The target was ribose-phosphate pyrophosphokinase from Alphaproteobacteria.

Target sequence: MFDPIEVRELLIGAARAGNALTYSQMLRLLGYRFTRPKMRALCKVLDSIDQDGRVAGEPDLAVLVVRQSDGLPGQGWFVARSHLAETMKGTWPLDWEGADAKAYVKLHQEQAFEYWRER

Starting nanobody (VHH), numbered sequentially along the chain: DVQLVESGGGLVQAGGSLRLSCAASGFTFRVGTMYWGRQAPGKGREWVSGITVKYGSTAYASSVKGRFTISRDNAKNTLYLQMNNLKPEDTALYYCAKLVGYFGGYPPGEPLVYWGQGTQVTVSS

Structure prediction before any mutation:
């Protein structure tokens, strides 16, 4: 079980530095090697951090945790946004990969950087 | 109450330009992200562009990049979309949107997205 406070502090640190982190980098910083069960447990904590952040008026932080292969968050980040996609009849936010997904993700990463670099 | 009201749509010939406005009320542009989307007849909604309100970082869908420019005036609580070199395929209802999460402690059960009613843009060939 990951400590949400520790995970959130790592993500805020990345936001202040203007950096994304891979899932493997996050797990290593938390003292684990990458496994699929650990990655899935991390994703659950990322979801809870973002839910709490929205209540507090903070931008999403899970968008800073990305796959090594393409620099995009996993499907879970896009699925958490699927409520938005249903209100937009499935065309926004975009597919889970591709140029429009990258542009959309970068916008949300920039928002986290903007919020935290002066805090 | 959050309210988003778009204006500036109309009929324009291909190659022409329009500037859309989105007047926001019920919150202030201090932090967060605003978006433009559109919906053509018989099609799903499409993300067009987004902007972070504090420092103005922008992103565009590939279908409009280089032709459209998103901007905002935080003092006027207004979002803009400058549309240049318009094409018939740009014909759509254009709307602005706000993703909830930057209203500072918003109550549970609020909508995840606030939408405007939209403004019609029609591009004739």
């Amino acid at each position: 079980m990951f400590d949400p406070i520790e995970v959130r502090e790592l993500l805020i640190g990345a936001a202040r530095a203007g950096n994304a982190l891979t899932y493997s980098q996050m797990l290593r910083l938390l003292g684990y090697r990458f496994t699929r069960p650990k990655m899935r447990a991390l994703c659950k904590v990322l979801d809870s951090i973002d839910q709490d952040g929205r209540v507090a008026g903070e931008p999403d932080l899970a968008v800073l945790v990305v796959r090594q292969s393409d620099g995009l968050p996993g499907q879970g980040w896009f699925v958490a946004r699927s409520h938005l996609a249903e209100t937009m009849k499935g065309t926004w936010p975009l597919d889970w990969e591709g140029a429009d997904a990258k542009a959309y993700v970068k916008l949300h990463q920039e928002q986290a950087f903007e919020y935290w670099r002066e805090r | 109450d959050v309210q988003l009201v778009e204006s500036g749509g109309g009929l324009v010939q291909a190659g022409g330009s329009l500037r859309l406005s989105c007047a926001a009320s019920g919150f202030t542009f201090r932090v967060g992200t605003m978006y433009w989307g559109r919906q053509a007849p018989g099609k799903g909604r499409e993300w067009v562009s987004g902007i972070t309100v504090k420092y103005g970082s922008t992103a565009y869908a590939s279908s409009v990049k280089g032709r459209f420019t998103i901007s905002r005036d935080n003092a006027k609580n207004t979002l803009y979309l400058q549309m240049n070199n318009l094409k018939p395929e740009d014909t759509a209802l254009y709307y602005c949107a706000k993703l909830v999460g930057y209203f500072g402690g918003y109550p549970p059960g609020e909508p995840l997205v606030y939408w405007g009613q939209g403004t019609q843009v029609t591009v004739s060939s």

All structures and outcomes described here were predicted by computation, and none was measured in an experiment.

The first design carried G101Y in the binder's CDR3, where the glycine had only grazed target R54, G57 and E58. Once G101Y was introduced, the predicted interaction stayed about the same, and the starting sequence remained the running best. The tyrosine lay against the target loop at G57, E58 and P59. Binder Y102 gained backbone hydrogen bonds to target R54 and G57 but lost its packing on P59, while binder F103 reached target G57. The added contacts brought no clear benefit.

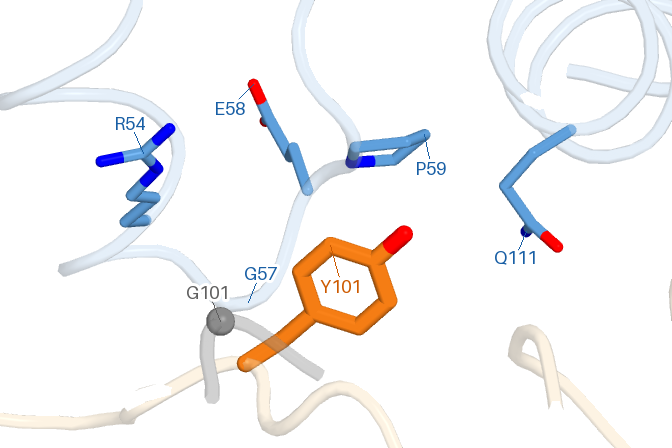
G101Y near target R54, G57, E58 and P59, with the old side chain in gray, the new one in orange and target residues in blue. These views use one predicted model apiece and draw its polar contacts as dashes; only those that persist from model to model count as bonds in the text.

G50F placed an aromatic ring in CDR2, at a glycine that had been in faint contact with target L107. The prediction was that G50F weakened binding greatly, and it was dropped. No reliable bound structure emerged. Binder position 50 probably sat too close to the target helix to accommodate a ring.

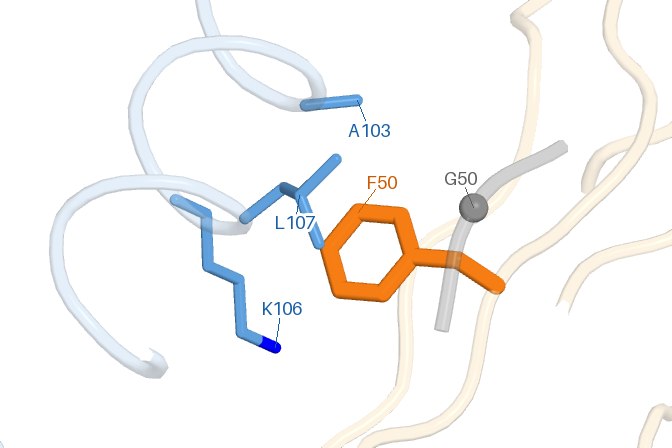
G50F beside target A103, K106 and L107.

I51T changed the next CDR2 residue, an isoleucine that had also just brushed target L107. Set against the running best, the predicted affinity of this variant came out about even, so I51 stayed. Threonine made the same marginal contact, suggesting that the interface depended little on this side chain.

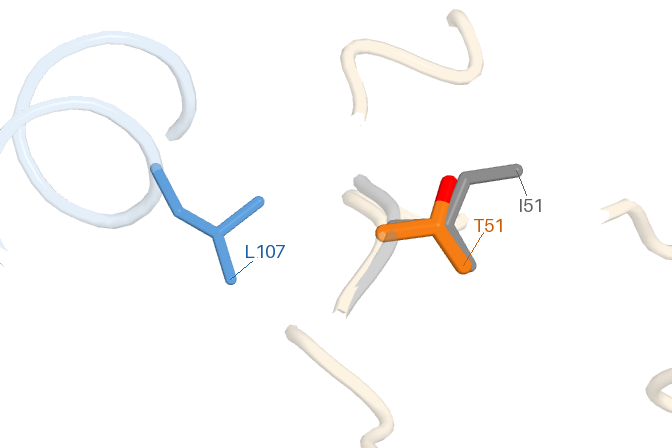
I51T with target L107.

T33Y altered a CDR1 threonine that had rested on target L107 and hydrogen-bonded to Q111. The bottom line on T33Y was far poorer predicted binding, and it was not kept. The complex could not be modelled with confidence, so the cause was uncertain, though tyrosine may have been too large to sit comfortably against the helix.

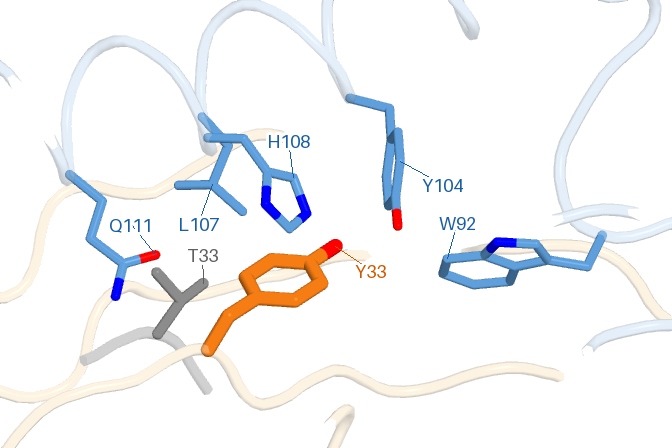
T33Y among target W92, Y104, L107, H108 and Q111.

S57G removed a CDR2 side chain that had packed against target E110. Engineered into the running best, the mutation loosened modelled binding and was set aside. The glycine only skimmed target L107. Binder T58 gained a backbone hydrogen bond to target K106, but binder Y35 lost its packing against target W92 and Y104. Losing the serine's contact and making the backbone more flexible may have shifted how the binder sat.

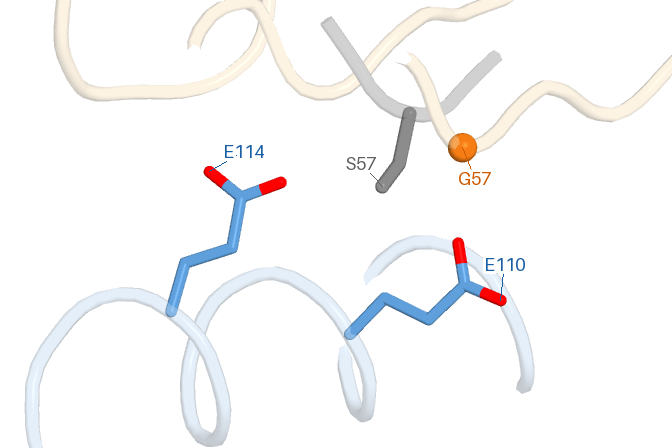
S57G near target E110 and E114.

A59V added two methyl groups to a CDR2 alanine that had nestled against target A103 and L107. With A59V in place, computed binding was much weaker than for the running best, so the alanine was retained. The variant had no dependable placement on the target. As at binder position 50, the likely explanation was a close approach to the helix that left no room for a larger side chain.

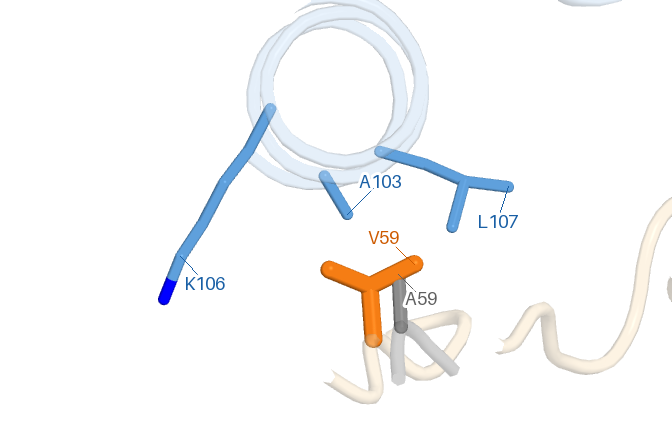
A59V beside target A103, K106 and L107.

T33I returned to the CDR1 threonine that had contacted target L107 and hydrogen-bonded to Q111. Once T33I was introduced, the predicted interaction strengthened, and this design became the running best. Isoleucine gave up the hydrogen bond but packed against target L107, H108 and Q111. It kept threonine's branched shape while adding nonpolar surface, and covering more of the helix apparently mattered more than the polar contact.

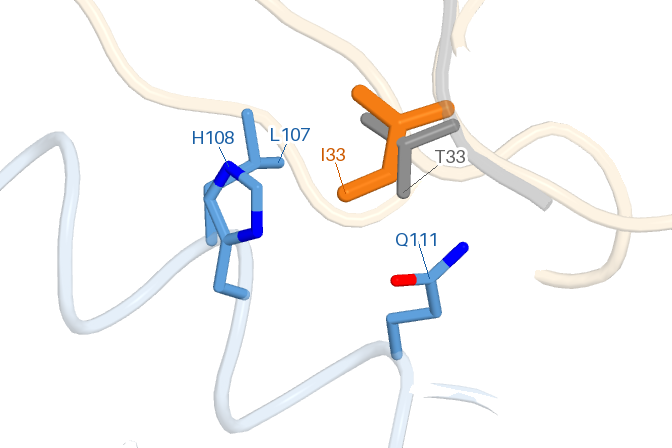
T33I with target L107, H108 and Q111.

S57L was made on the T33I background, where the CDR2 serine had lain against target E110 and hydrogen-bonded to E114. The expectation from modelling was that S57L weakened binding, and it was not carried forward. Leucine packed against target K106 and E110 but could not form the hydrogen bond. Binder T52 also lost contact with target Q111, while binder W115 reached target K89. The extra nonpolar bulk seemed a poor exchange for a hydroxyl on this charged stretch.

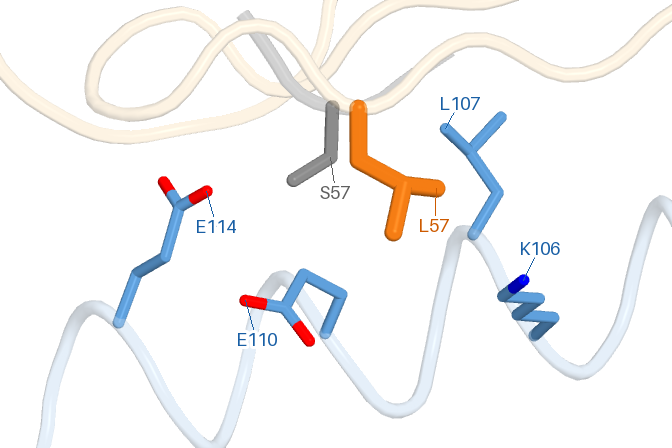
S57L near target K106, L107, E110 and E114.

L99D put a negative charge into CDR3, in place of a leucine that had scarcely reached target H108. The predicted affinity of the L99D variant came out ahead of the running best, and the mutation was carried forward with T33I. The aspartate formed a salt bridge with target R81, and binder Y55 shifted its packing from target R117 to E118. The gain plausibly came from giving the arginine a charged partner where leucine had contributed little.

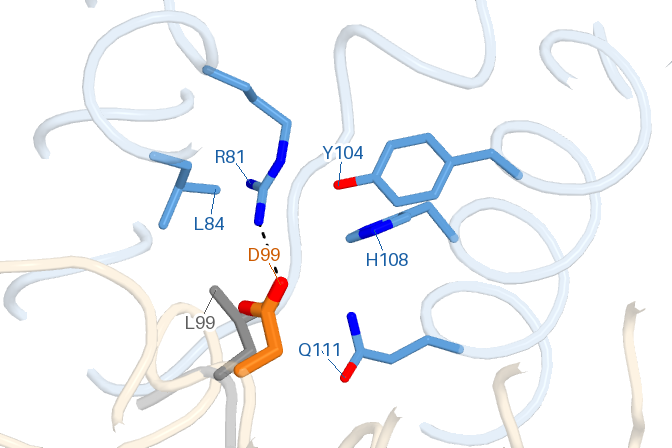
L99D among target R81, L84, Y104, H108 and Q111.

S57T added a methyl group to the CDR2 serine, which had still touched target E110 and hydrogen-bonded to E114. The net result for S57T was essentially unaffected predicted binding, so the serine stayed. Threonine kept the E110 contact without the hydrogen bond, while binder T52 and Y55 lost packing against target Q111 and E118, respectively. That bond therefore seemed dispensable. Taken with glycine and leucine, the result suggested that a small polar side chain suited this position.

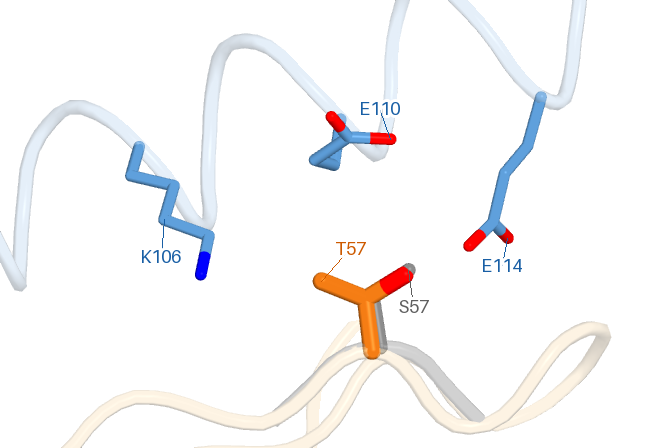
S57T beside target K106, E110 and E114.

V113M lengthened a CDR3 side chain that had leaned on target L84. Built into the running best, the mutation roughly preserved computed binding and was not adopted. Methionine lay against the target loop residue W92 instead, apparently trading one hydrophobic contact for another of similar value.

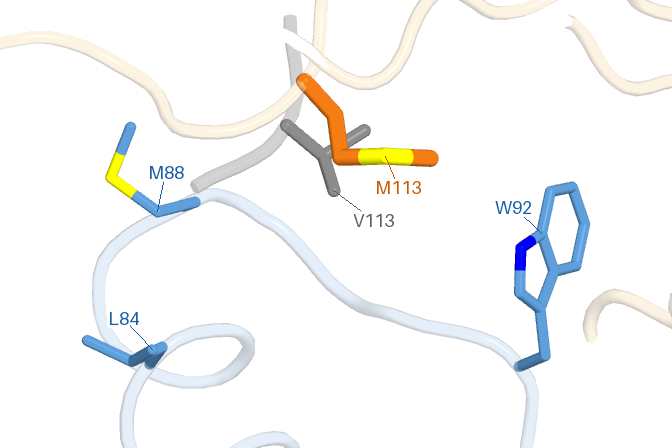
V113M with target L84, M88 and W92.

F103G removed a CDR3 ring that had made no lasting contact with the target. With F103G in place, predicted binding was stronger than for the running best, and the mutation joined T33I and L99D. Glycine had no consistent target contact either, and the only addition was packing between binder V113 and target A85. The contacts did not readily explain the improvement, although a more flexible CDR3 may have settled more easily.

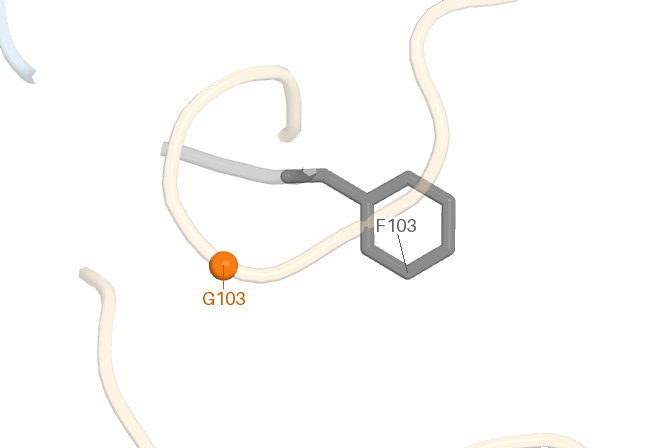
F103G in the binder, with no target residue close enough to be drawn.

Y106Q replaced a CDR3 tyrosine that had rested against target R54. Once Y106Q was introduced, the modelled interaction persisted largely unaltered, and the running best did not change. Glutamine only grazed R54, and binder V113 lost its contact with target A85. Neither contact appeared to carry much weight, which also cast doubt on A85 as the reason for the gain from F103G.

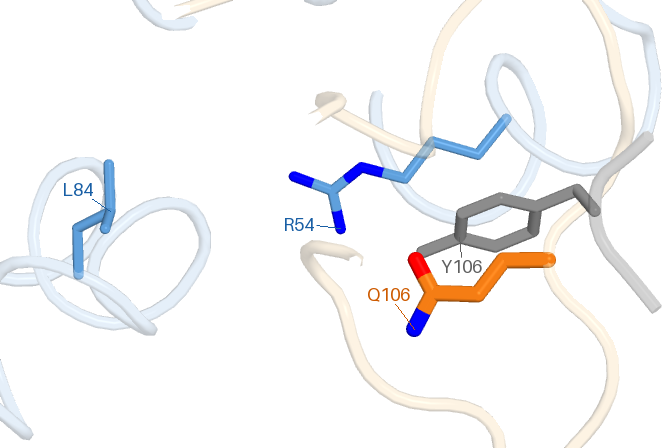
Y106Q near target R54 and L84.

Y106N put a shorter amide in place of the same tyrosine on target R54. The prediction was that Y106N left binding about unchanged, so the tyrosine again stayed. Asparagine made only slight contact with R54, and the packing between binder V113 and target A85 disappeared here too. The two amides together suggested that this position did not need an aromatic ring.

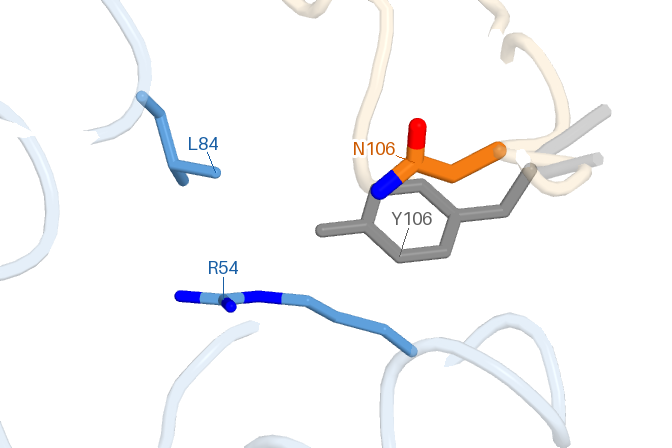
Y106N near target R54 and L84.

I33Y exchanged the CDR1 isoleucine that had covered target L107, H108 and Q111. Set against the running best, the predicted affinity of the I33Y variant came out far behind, and isoleucine was retained. Tyrosine packed against the same residues and hydrogen-bonded to target R81 and H108, and binder R45, Y55 and G103 also gained contacts. However, binder Y35 lost its packing on target Y104, binder T52 parted from target Q111, and binder S57 lost its hydrogen bond to target E114. Consistent with T33Y, the ring may have pushed its neighbors out of place along the helix, at a cost that the new bonds did not repay.

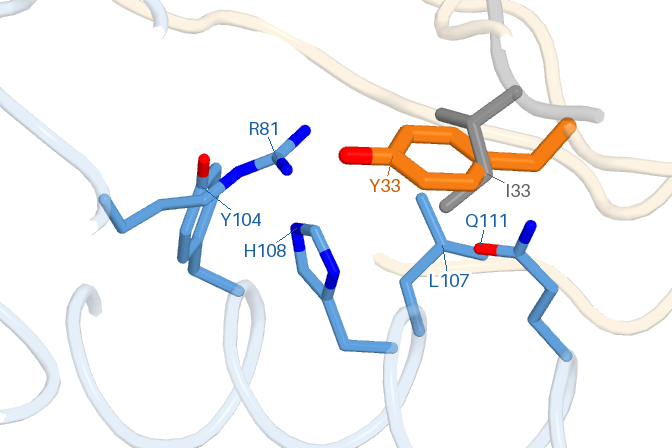
I33Y among target R81, Y104, L107, H108 and Q111.

The best design overall combined T33I, L99D and F103G. It ranked far above the start in predicted binding, and its interface was modelled with confidence.

Final sequence: DVQLVESGGGLVQAGGSLRLSCAASGFTFRVGIMYWGRQAPGKGREWVSGITVKYGSTAYASSVKGRFTISRDNAKNTLYLQMNNLKPEDTALYYCAKDVGYGGGYPPGEPLVYWGQGTQVTVSS

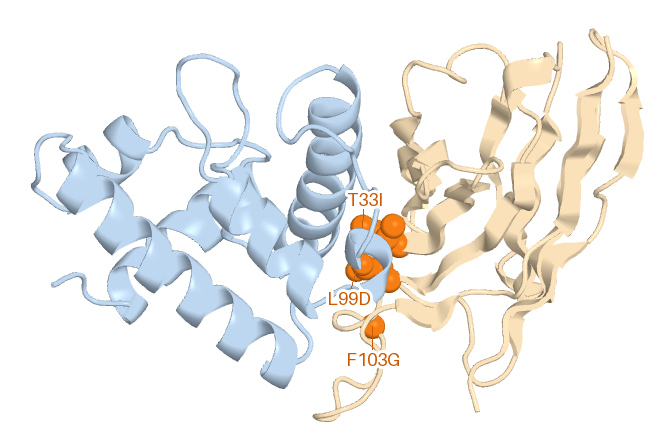
The whole final complex, with the target in pale blue, the binder in pale orange and the side chains that differ from the start as orange spheres.

The predictions favored a binder that fitted closely along the target's helical surface from D100 to E118. At its center, binder I33 covered target L107, H108 and Q111, and a branched hydrophobic residue did better there than threonine. Binder Y35 and W47 supplied aromatic packing against target W92 and Y104. Hydrogen bonds ran from binder Y35 to target H108, binder T52 and S57 to target E114, binder Y55 to target E118, and binder S62 to target D100. Binder Y102 lay between the target's E58–P59 loop and its Q111 and Y115. Of these binder positions, only 33 and 57 were varied, so the roles of the others rested on modelled contacts alone.

The predictions also favored an aspartate at binder position 99 to pair with target R81, a glycine at binder position 103, and serine or threonine at binder position 57. Binder positions 51, 101, 106 and 113 tolerated the substitutions tried, without clear gain. The choices to avoid in the binder were glycine or leucine at 57 and, above all, too much bulk facing target L107: phenylalanine for G50, valine for A59 or tyrosine at 33.